The target is a putative pre-16S rRNA nuclease from Candidatus Magasanikbacteria, or possibly one domain of it.

Target sequence: MYPILGIDYGTARIGCAIADAATHIPLPHATIQVKTKEDAFARIVRMVSDERIATVVVGLPLGQEGKETPMSAKAHAFGEELKQKINANVVFEDERYTSRMGKEASNPKEQRTKGNADQRAAMFIVERFIGRL

The binder is a nanobody, numbered sequentially along its chain, and it starts as: QVQLQESGGGLVQPGGSLRLSCAASGSTSKIIYTGWYRQDPGKGRELVALIARNGRILYAGSVKGRFTISRDNAKNTVYLEMSSLKPEDTAVYYCNALSSQGGGLLLSFWGQGTQVTVSS

Modelled complex:
Amino acid sequence: MYPILGIDYGTARIGCAIADAATHIPLPHATIQVKTKEDAFARIVRMVSDERIATVVVGLPLGQEGKETPMSAKAHAFGEELKQKINANVVFEDERYTSRMGKEASNPKEQRTKGNADQRAAMFIVERFIGRL
Amino acid sequence: QVQLQESGGGLVQPGGSLRLSCAASGSTSKIIYTGWYRQDPGKGRELVALIARNGRILYAGSVKGRFTISRDNAKNTVYLEMSSLKPEDTAVYYCNALSSQGGGLLLSFWGQGTQVTVSS
């Protein structure tokens, strides 16, 4: 179900990656600096419309042994609220199962060519979802 | 599959109290979050309160201190105790559950909603 938007949710920044219908390859797309929750929703709603997103995948940063964390609760609520504001499907991925596990933030040169850590986390979320298809 | 049934809505005066119930059935052992969302006419649903399987709780700022979410595991039921109710709390209240499907897949389920009306 392409295009697919991946969301690495955070209270300060939201990382975004898109896999388009032609290539199916997740690529960095944007980082949203969160000023208010309402502004963050508005920016993502616009992105979904502008990029004609069919599926949004929200990562849940669950902790050790799958334990719920304060951030995973916020990411879940964000995804459920987002679903009510868009015409795309919204699904969730447990971030413990993405390629992000064990990777460090890249140096500045890699960030310019491969996206920053937030965008790469979003790419891995999309990659995991695609692997189910 | 998870089925959710809300109950306990109604008409109440400002300053009053209500208790909402969300009874879960089906594959309930895989639920990691249960929560309450509310919806004004013409708007999307917004978070009210969320309780994790491990007991961690998140409230919306507008209800913190007035609402209490709790869970009775023996009954597979989550409650929302609402006190000091205000007219702006008027909404349809929906129960939501997020369930693990294995391999990192997470699916959400919704109830049908229960109306809460706060008016003099």

The site on the target spans a helical face from Pro70 to Gln84, strand residues Leu60 and Val91 to Asp94, a loop bearing Glu68, and another helix bearing Arg128 and Arg132. All structures and outcomes here come from computed models of the interface, not from measurement.

Problem: The binder's CDR2 residue Leu58 rests against the target's Ala73 and Lys74. Does changing leucine 58 to tyrosine make the association less stable?

Solution: Yes, predicted stability falls. Tyrosine finds no lasting contact, so its ring probably fits this shallow helical surface less well.

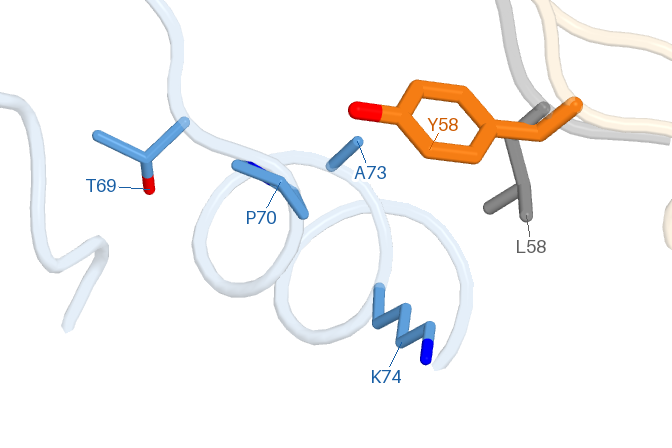
Leucine 58 to tyrosine near Ala73 and Lys74, with the old side chain gray, the new one orange and target residues blue. Each close-up shows one of several predicted models, with close polar atoms joined by dashes; some don't hold up in repeat predictions, and the text doesn't count them.

Problem: In CDR3, Leu106 nestles among the target's Leu60, Phe92, Glu93 and Asp94, with a backbone hydrogen bond to Phe92. Is the binder improved by leucine 106 to tryptophan?

Solution: It appears not; predicted binding worsens greatly. No reliable bound arrangement emerges, perhaps because the indole is too bulky for this niche.

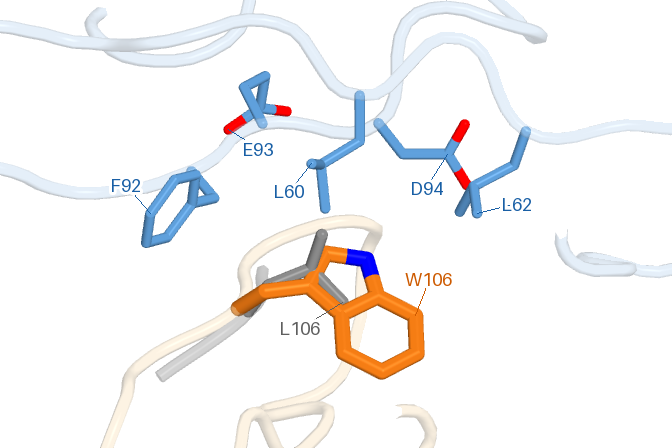
Leucine 106 to tryptophan, with target Leu60, Phe92 and Asp94.

Problem: Arg53 in CDR2 forms a salt bridge with the target's Glu68. Does arginine 53 to alanine leave binding intact?

Solution: Yes, it is essentially untouched in the model. Alanine hydrogen-bonds to Glu68 through its backbone, and the binder's Ser108 gains a bond to the target's Lys83. The salt bridge seems dispensable, but without a gain the substitution is not kept.

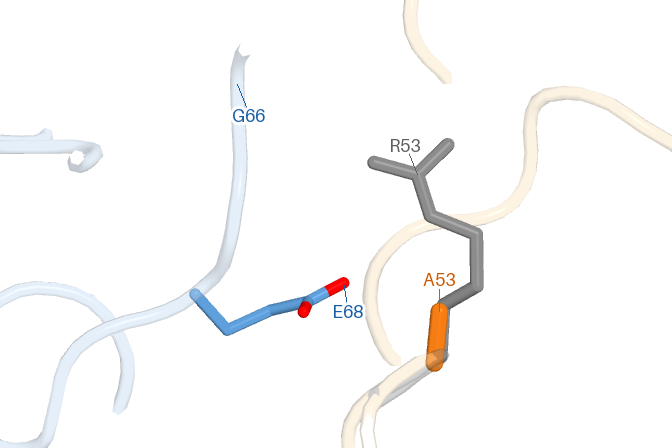
Arginine 53 to alanine, with target Gly66 and Glu68.

Problem: Leu98 in CDR3 lies against the target's His76 and Phe92. Hypothetically, would leucine 98 to threonine make binding worse or better?

Solution: Much worse, by prediction, and the complex can no longer be modelled with confidence. Short, polar threonine probably cannot cover these rings as leucine does.

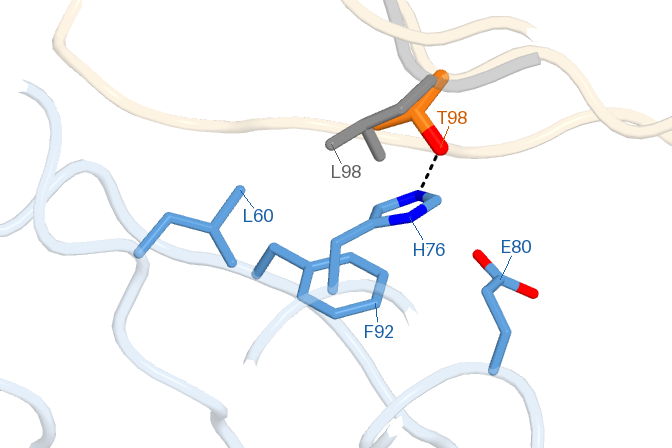
Leucine 98 to threonine, with target His76 and Phe92.

Problem: Tyr33 in CDR1 contacts the target's Glu68, Ser72, Ala73 and His76, and hydrogen-bonds to Ser72 and the backbone of Thr69 and Ala73. Does tyrosine 33 to phenylalanine destabilize the association?

Solution: No, the modelled association becomes more stable, and Phe33 enters the working design. The ring keeps its packing while the hydrogen bonds vanish. A buried hydroxyl must shed its water, and these bonds may not have repaid that cost.

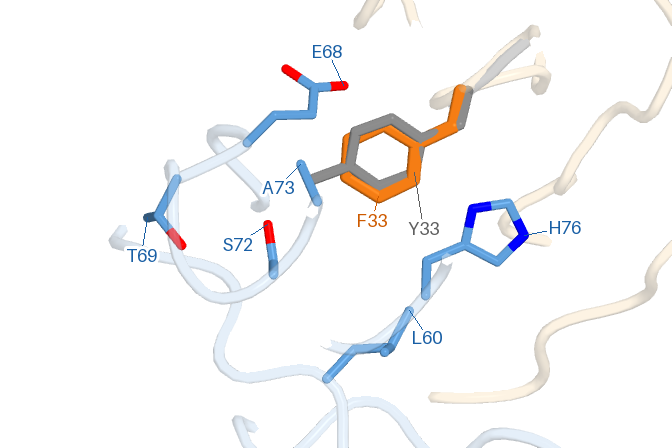
Tyrosine 33 to phenylalanine, with target Glu68, Ser72, Ala73 and His76.

Problem: Asn54 in CDR2 leans on the target's Glu68, hydrogen-bonding to its side chain and backbone. Is the binder improved by asparagine 54 to serine?

Solution: It appears not; predicted binding hardly changes, so Asn54 stays. Serine still bonds to Glu68, and a new salt bridge from the binder's Arg56 to that glutamate may offset the contacts lost.

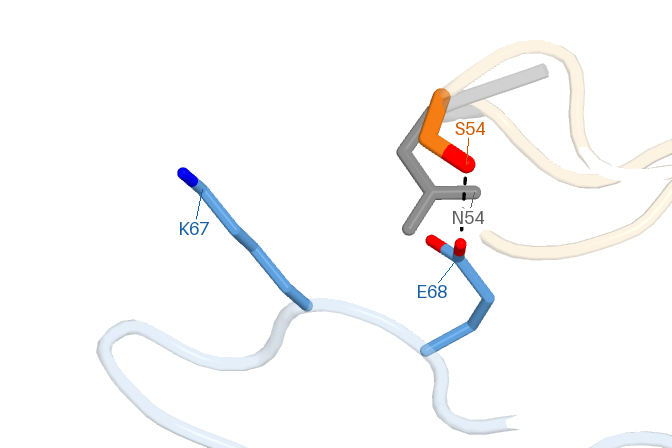
Asparagine 54 to serine, with target Lys67 and Glu68.

Problem: Ser100 in CDR3 has no persistent contact with the target. Does serine 100 to arginine leave binding intact?

Solution: Yes, and it improves predicted binding, so Arg100 joins the working design. It forms a salt bridge with the target's Asp94 and a hydrogen bond to the Gly66 backbone, apparently outweighing repulsion from the target's nearby Arg96. The binder's Leu105 also settles against the target's Val91 and Phe129.

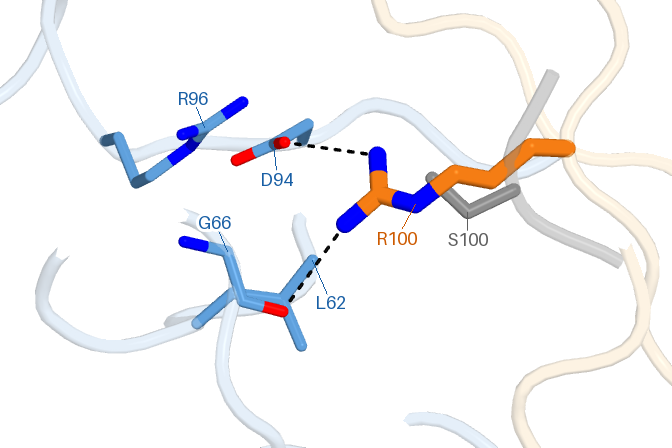
Serine 100 to arginine, with target Gly66, Asp94 and Arg96.

Problem: The binder's Leu106 still sits by the target's Leu60 and Phe92, next to acidic Glu93 and Asp94. Would leucine 106 to arginine make binding worse or better?

Solution: Far worse, the model says, and it offers no trustworthy pose. Despite the neighboring acids, a long, charged side chain seems ill suited to a niche with hydrophobic walls.

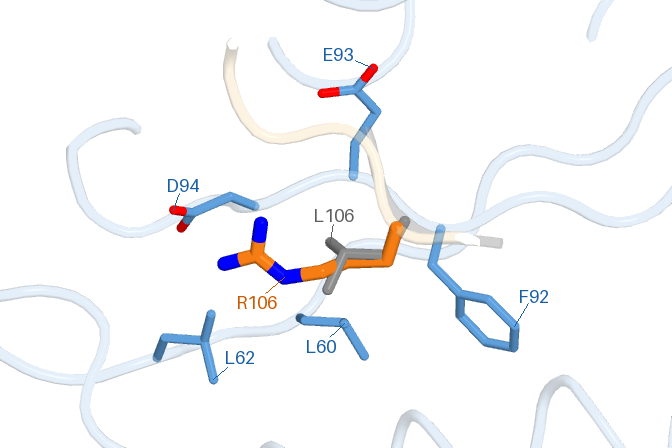
Leucine 106 to arginine, with target Leu60, Phe92, Glu93 and Asp94.

Problem: The binder's Leu98 covers the target's His76 and Phe92. Does leucine 98 to asparagine make the association less stable?

Solution: Yes, far less stable by prediction, with the binder's placement uncertain. Asparagine roughly resembles leucine in shape but is polar, so this round and the threonine round together suggest a need for nonpolar surface.

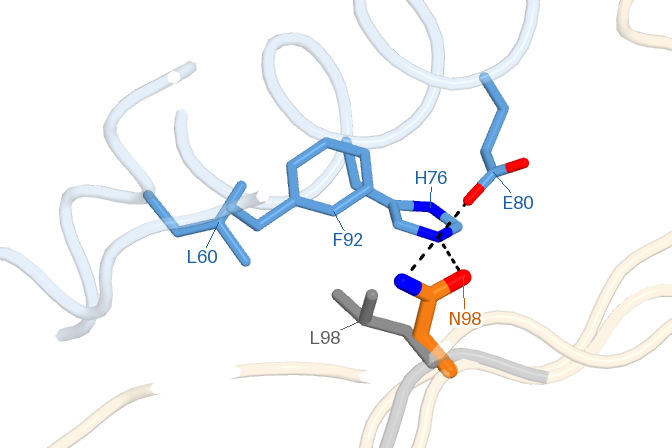
Leucine 98 to asparagine, with target His76 and Phe92.

Problem: The binder's Leu106 touches the target's Leu60 and the strand from Phe92 to Asp94. Is the binder improved by leucine 106 to isoleucine?

Solution: It appears not; computed binding worsens sharply. Isoleucine keeps the backbone bond and most of the packing, losing only Glu93, so the contacts hardly explain the drop. With tryptophan and arginine also faring badly, leucine's exact shape may be what matters.

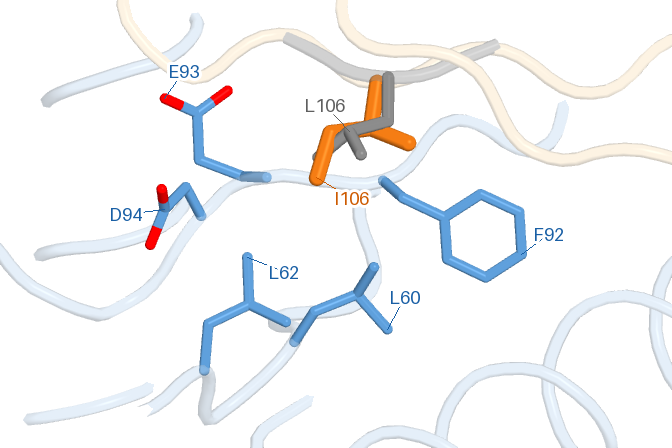
Leucine 106 to isoleucine, with target Leu60, Phe92, Glu93 and Asp94.

Problem: Asn96 in CDR3 hydrogen-bonds to the target's His76 and Glu80. Does asparagine 96 to histidine leave binding intact?

Solution: No, it severely impairs predicted binding. Histidine touches both residues but loses the bond to Glu80, and the binder's Leu50, Asn54 and Leu105 lose contacts too. The larger ring may nudge the whole binder out of position.

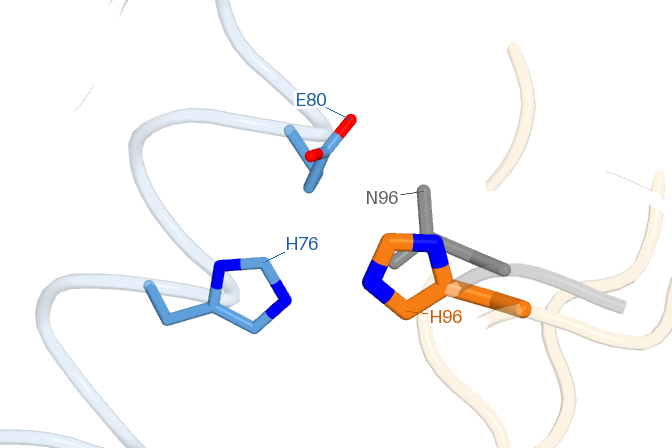
Asparagine 96 to histidine, with target His76 and Glu80.

Problem: The binder's Arg100 engages the target's Asp94 and Gly66, close to its Arg96. Hypothetically, would arginine 100 to asparagine make binding worse or better?

Solution: Worse, as modelled. Asparagine only grazes these residues, the binder's Leu105 leaves Val91 and Phe129, and its Leu106 loses the backbone bond to Phe92. Arginine's reach and charge probably help seat the whole loop.

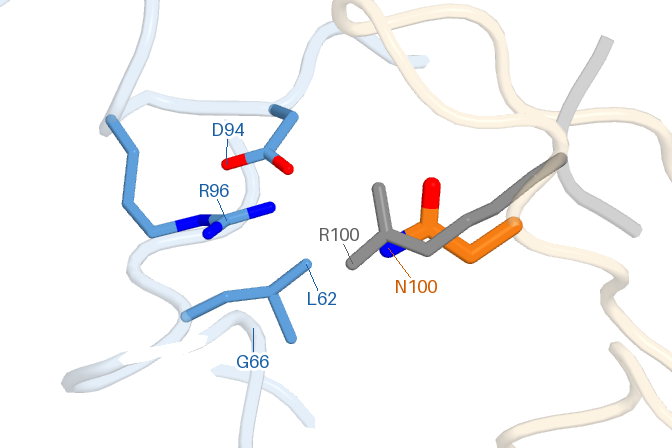
Arginine 100 to asparagine, with target Gly66, Asp94 and Arg96.

Problem: The amide of the binder's Asn96 links the target's His76 and Glu80. Does asparagine 96 to glycine make the association less stable?

Solution: Yes, predicted stability drops steeply, and no convincing complex remains. Glycine has no side chain to make those bonds, and may also loosen the base of CDR3.

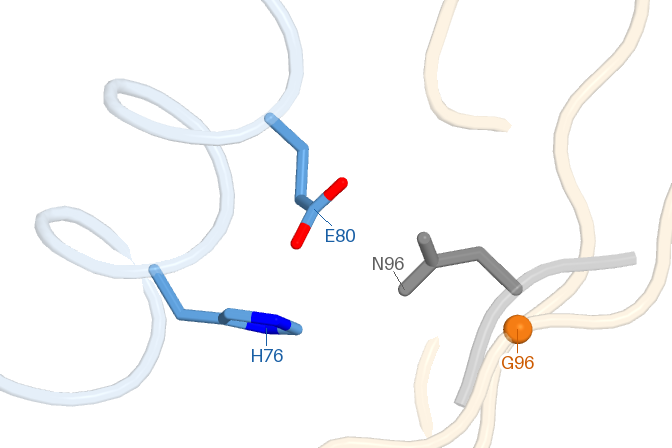
Asparagine 96 to glycine, with target His76 and Glu80.

Problem: The binder's Asn96 fits against the target's Glu80 while bonding to it and to His76. Is the binder improved by asparagine 96 to tyrosine?

Solution: It appears not; predicted binding is much worse and the pose is in doubt. Since both larger and smaller replacements fare badly, this spot likely needs asparagine's size and hydrogen-bonding geometry together.

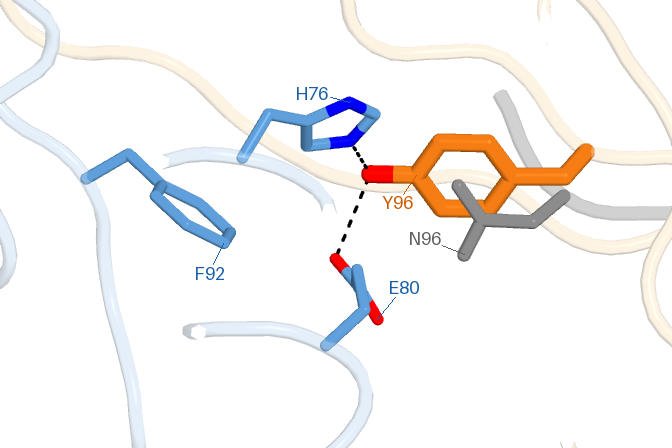
Asparagine 96 to tyrosine, with target His76, Glu80 and Phe92.

Problem: The binder's Asn54 holds the target's Glu68 by backbone and side chain. Does asparagine 54 to threonine leave binding intact?

Solution: No, modelled binding suffers badly. Threonine merely brushes Glu68, and the binder's Arg56 loses the target's Thr69. Serine was tolerated, so threonine's extra methyl branch may prevent this turn from bonding to the glutamate.

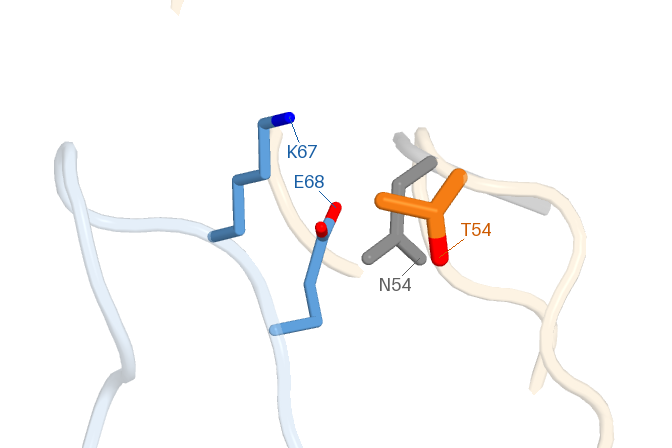
Asparagine 54 to threonine, with target Lys67 and Glu68.

Problem: Ser108 in CDR3 hydrogen-bonds to the target's Glu80. Would serine 108 to tyrosine make binding worse or better?

Solution: Far worse, according to a model that cannot dock the variant reliably. Tyrosine carries its hydroxyl much farther out, and its ring probably crowds the helix.

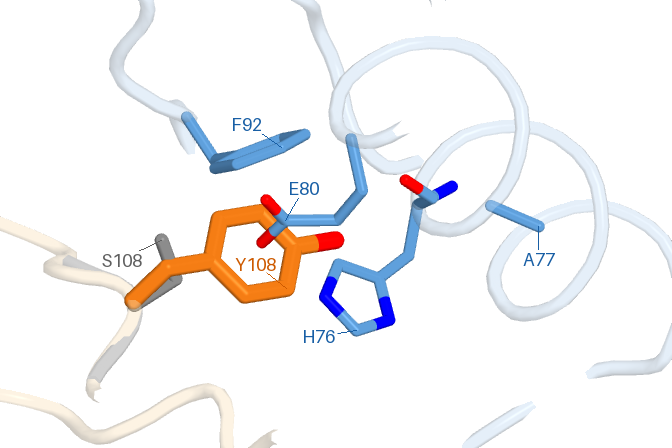
Serine 108 to tyrosine, laid onto the earlier design's pose, with target His76, Glu80 and Phe92.

Problem: Arg56 in CDR2 lies along the target's Thr69 and Pro70 and hydrogen-bonds to the Glu68 backbone. Does arginine 56 to tyrosine make the association less stable?

Solution: No, it is predicted to become more stable, and Tyr56 is carried forward. The hydrogen bond goes, but the ring settles against Pro70 and Ala73. This nonpolar patch probably suits an aromatic face better than a flexible, charged chain.

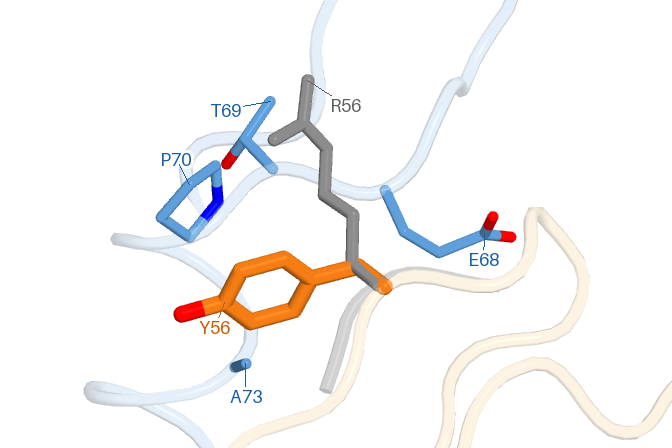
Arginine 56 to tyrosine, with target Glu68, Thr69, Pro70 and Ala73.

The best design overall combines tyrosine 33 to phenylalanine, serine 100 to arginine and arginine 56 to tyrosine. Its interface is modelled with confidence, and its predicted binding is far better than at the start.

Final sequence: QVQLQESGGGLVQPGGSLRLSCAASGSTSKIIFTGWYRQDPGKGRELVALIARNGYILYAGSVKGRFTISRDNAKNTVYLEMSSLKPEDTAVYYCNALSRQGGGLLLSFWGQGTQVTVSS

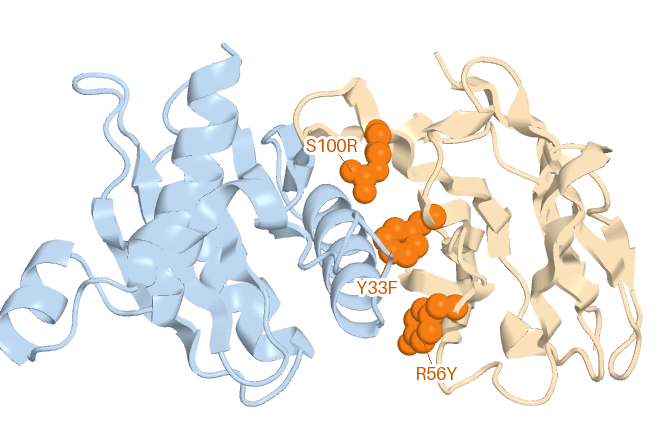
The whole final complex, with the target pale blue, the binder pale orange and side chains that differ from the start as orange spheres.

What, then, does this target want? Along its Pro70 to His76 surface, the predictions favor the binder's aromatic Phe33 and Tyr56, with leucine at 58. Around the target's Phe92 they favor leucine at binder positions 98 and 106. The target's Glu80 is best met by the small, polar Asn96 and Ser108, its Asp94 by the long, positive Arg100, and its Glu68 by asparagine or serine at 54, while the binder's Arg53 appears optional.

The predictions argue against polar residues at binder position 98, resizing 96, shortening 100, tyrosine at 58 or 108, threonine at 54, and even a swap as mild as isoleucine at 106. Close fit seems to count for more here than simply having more hydrogen bonds.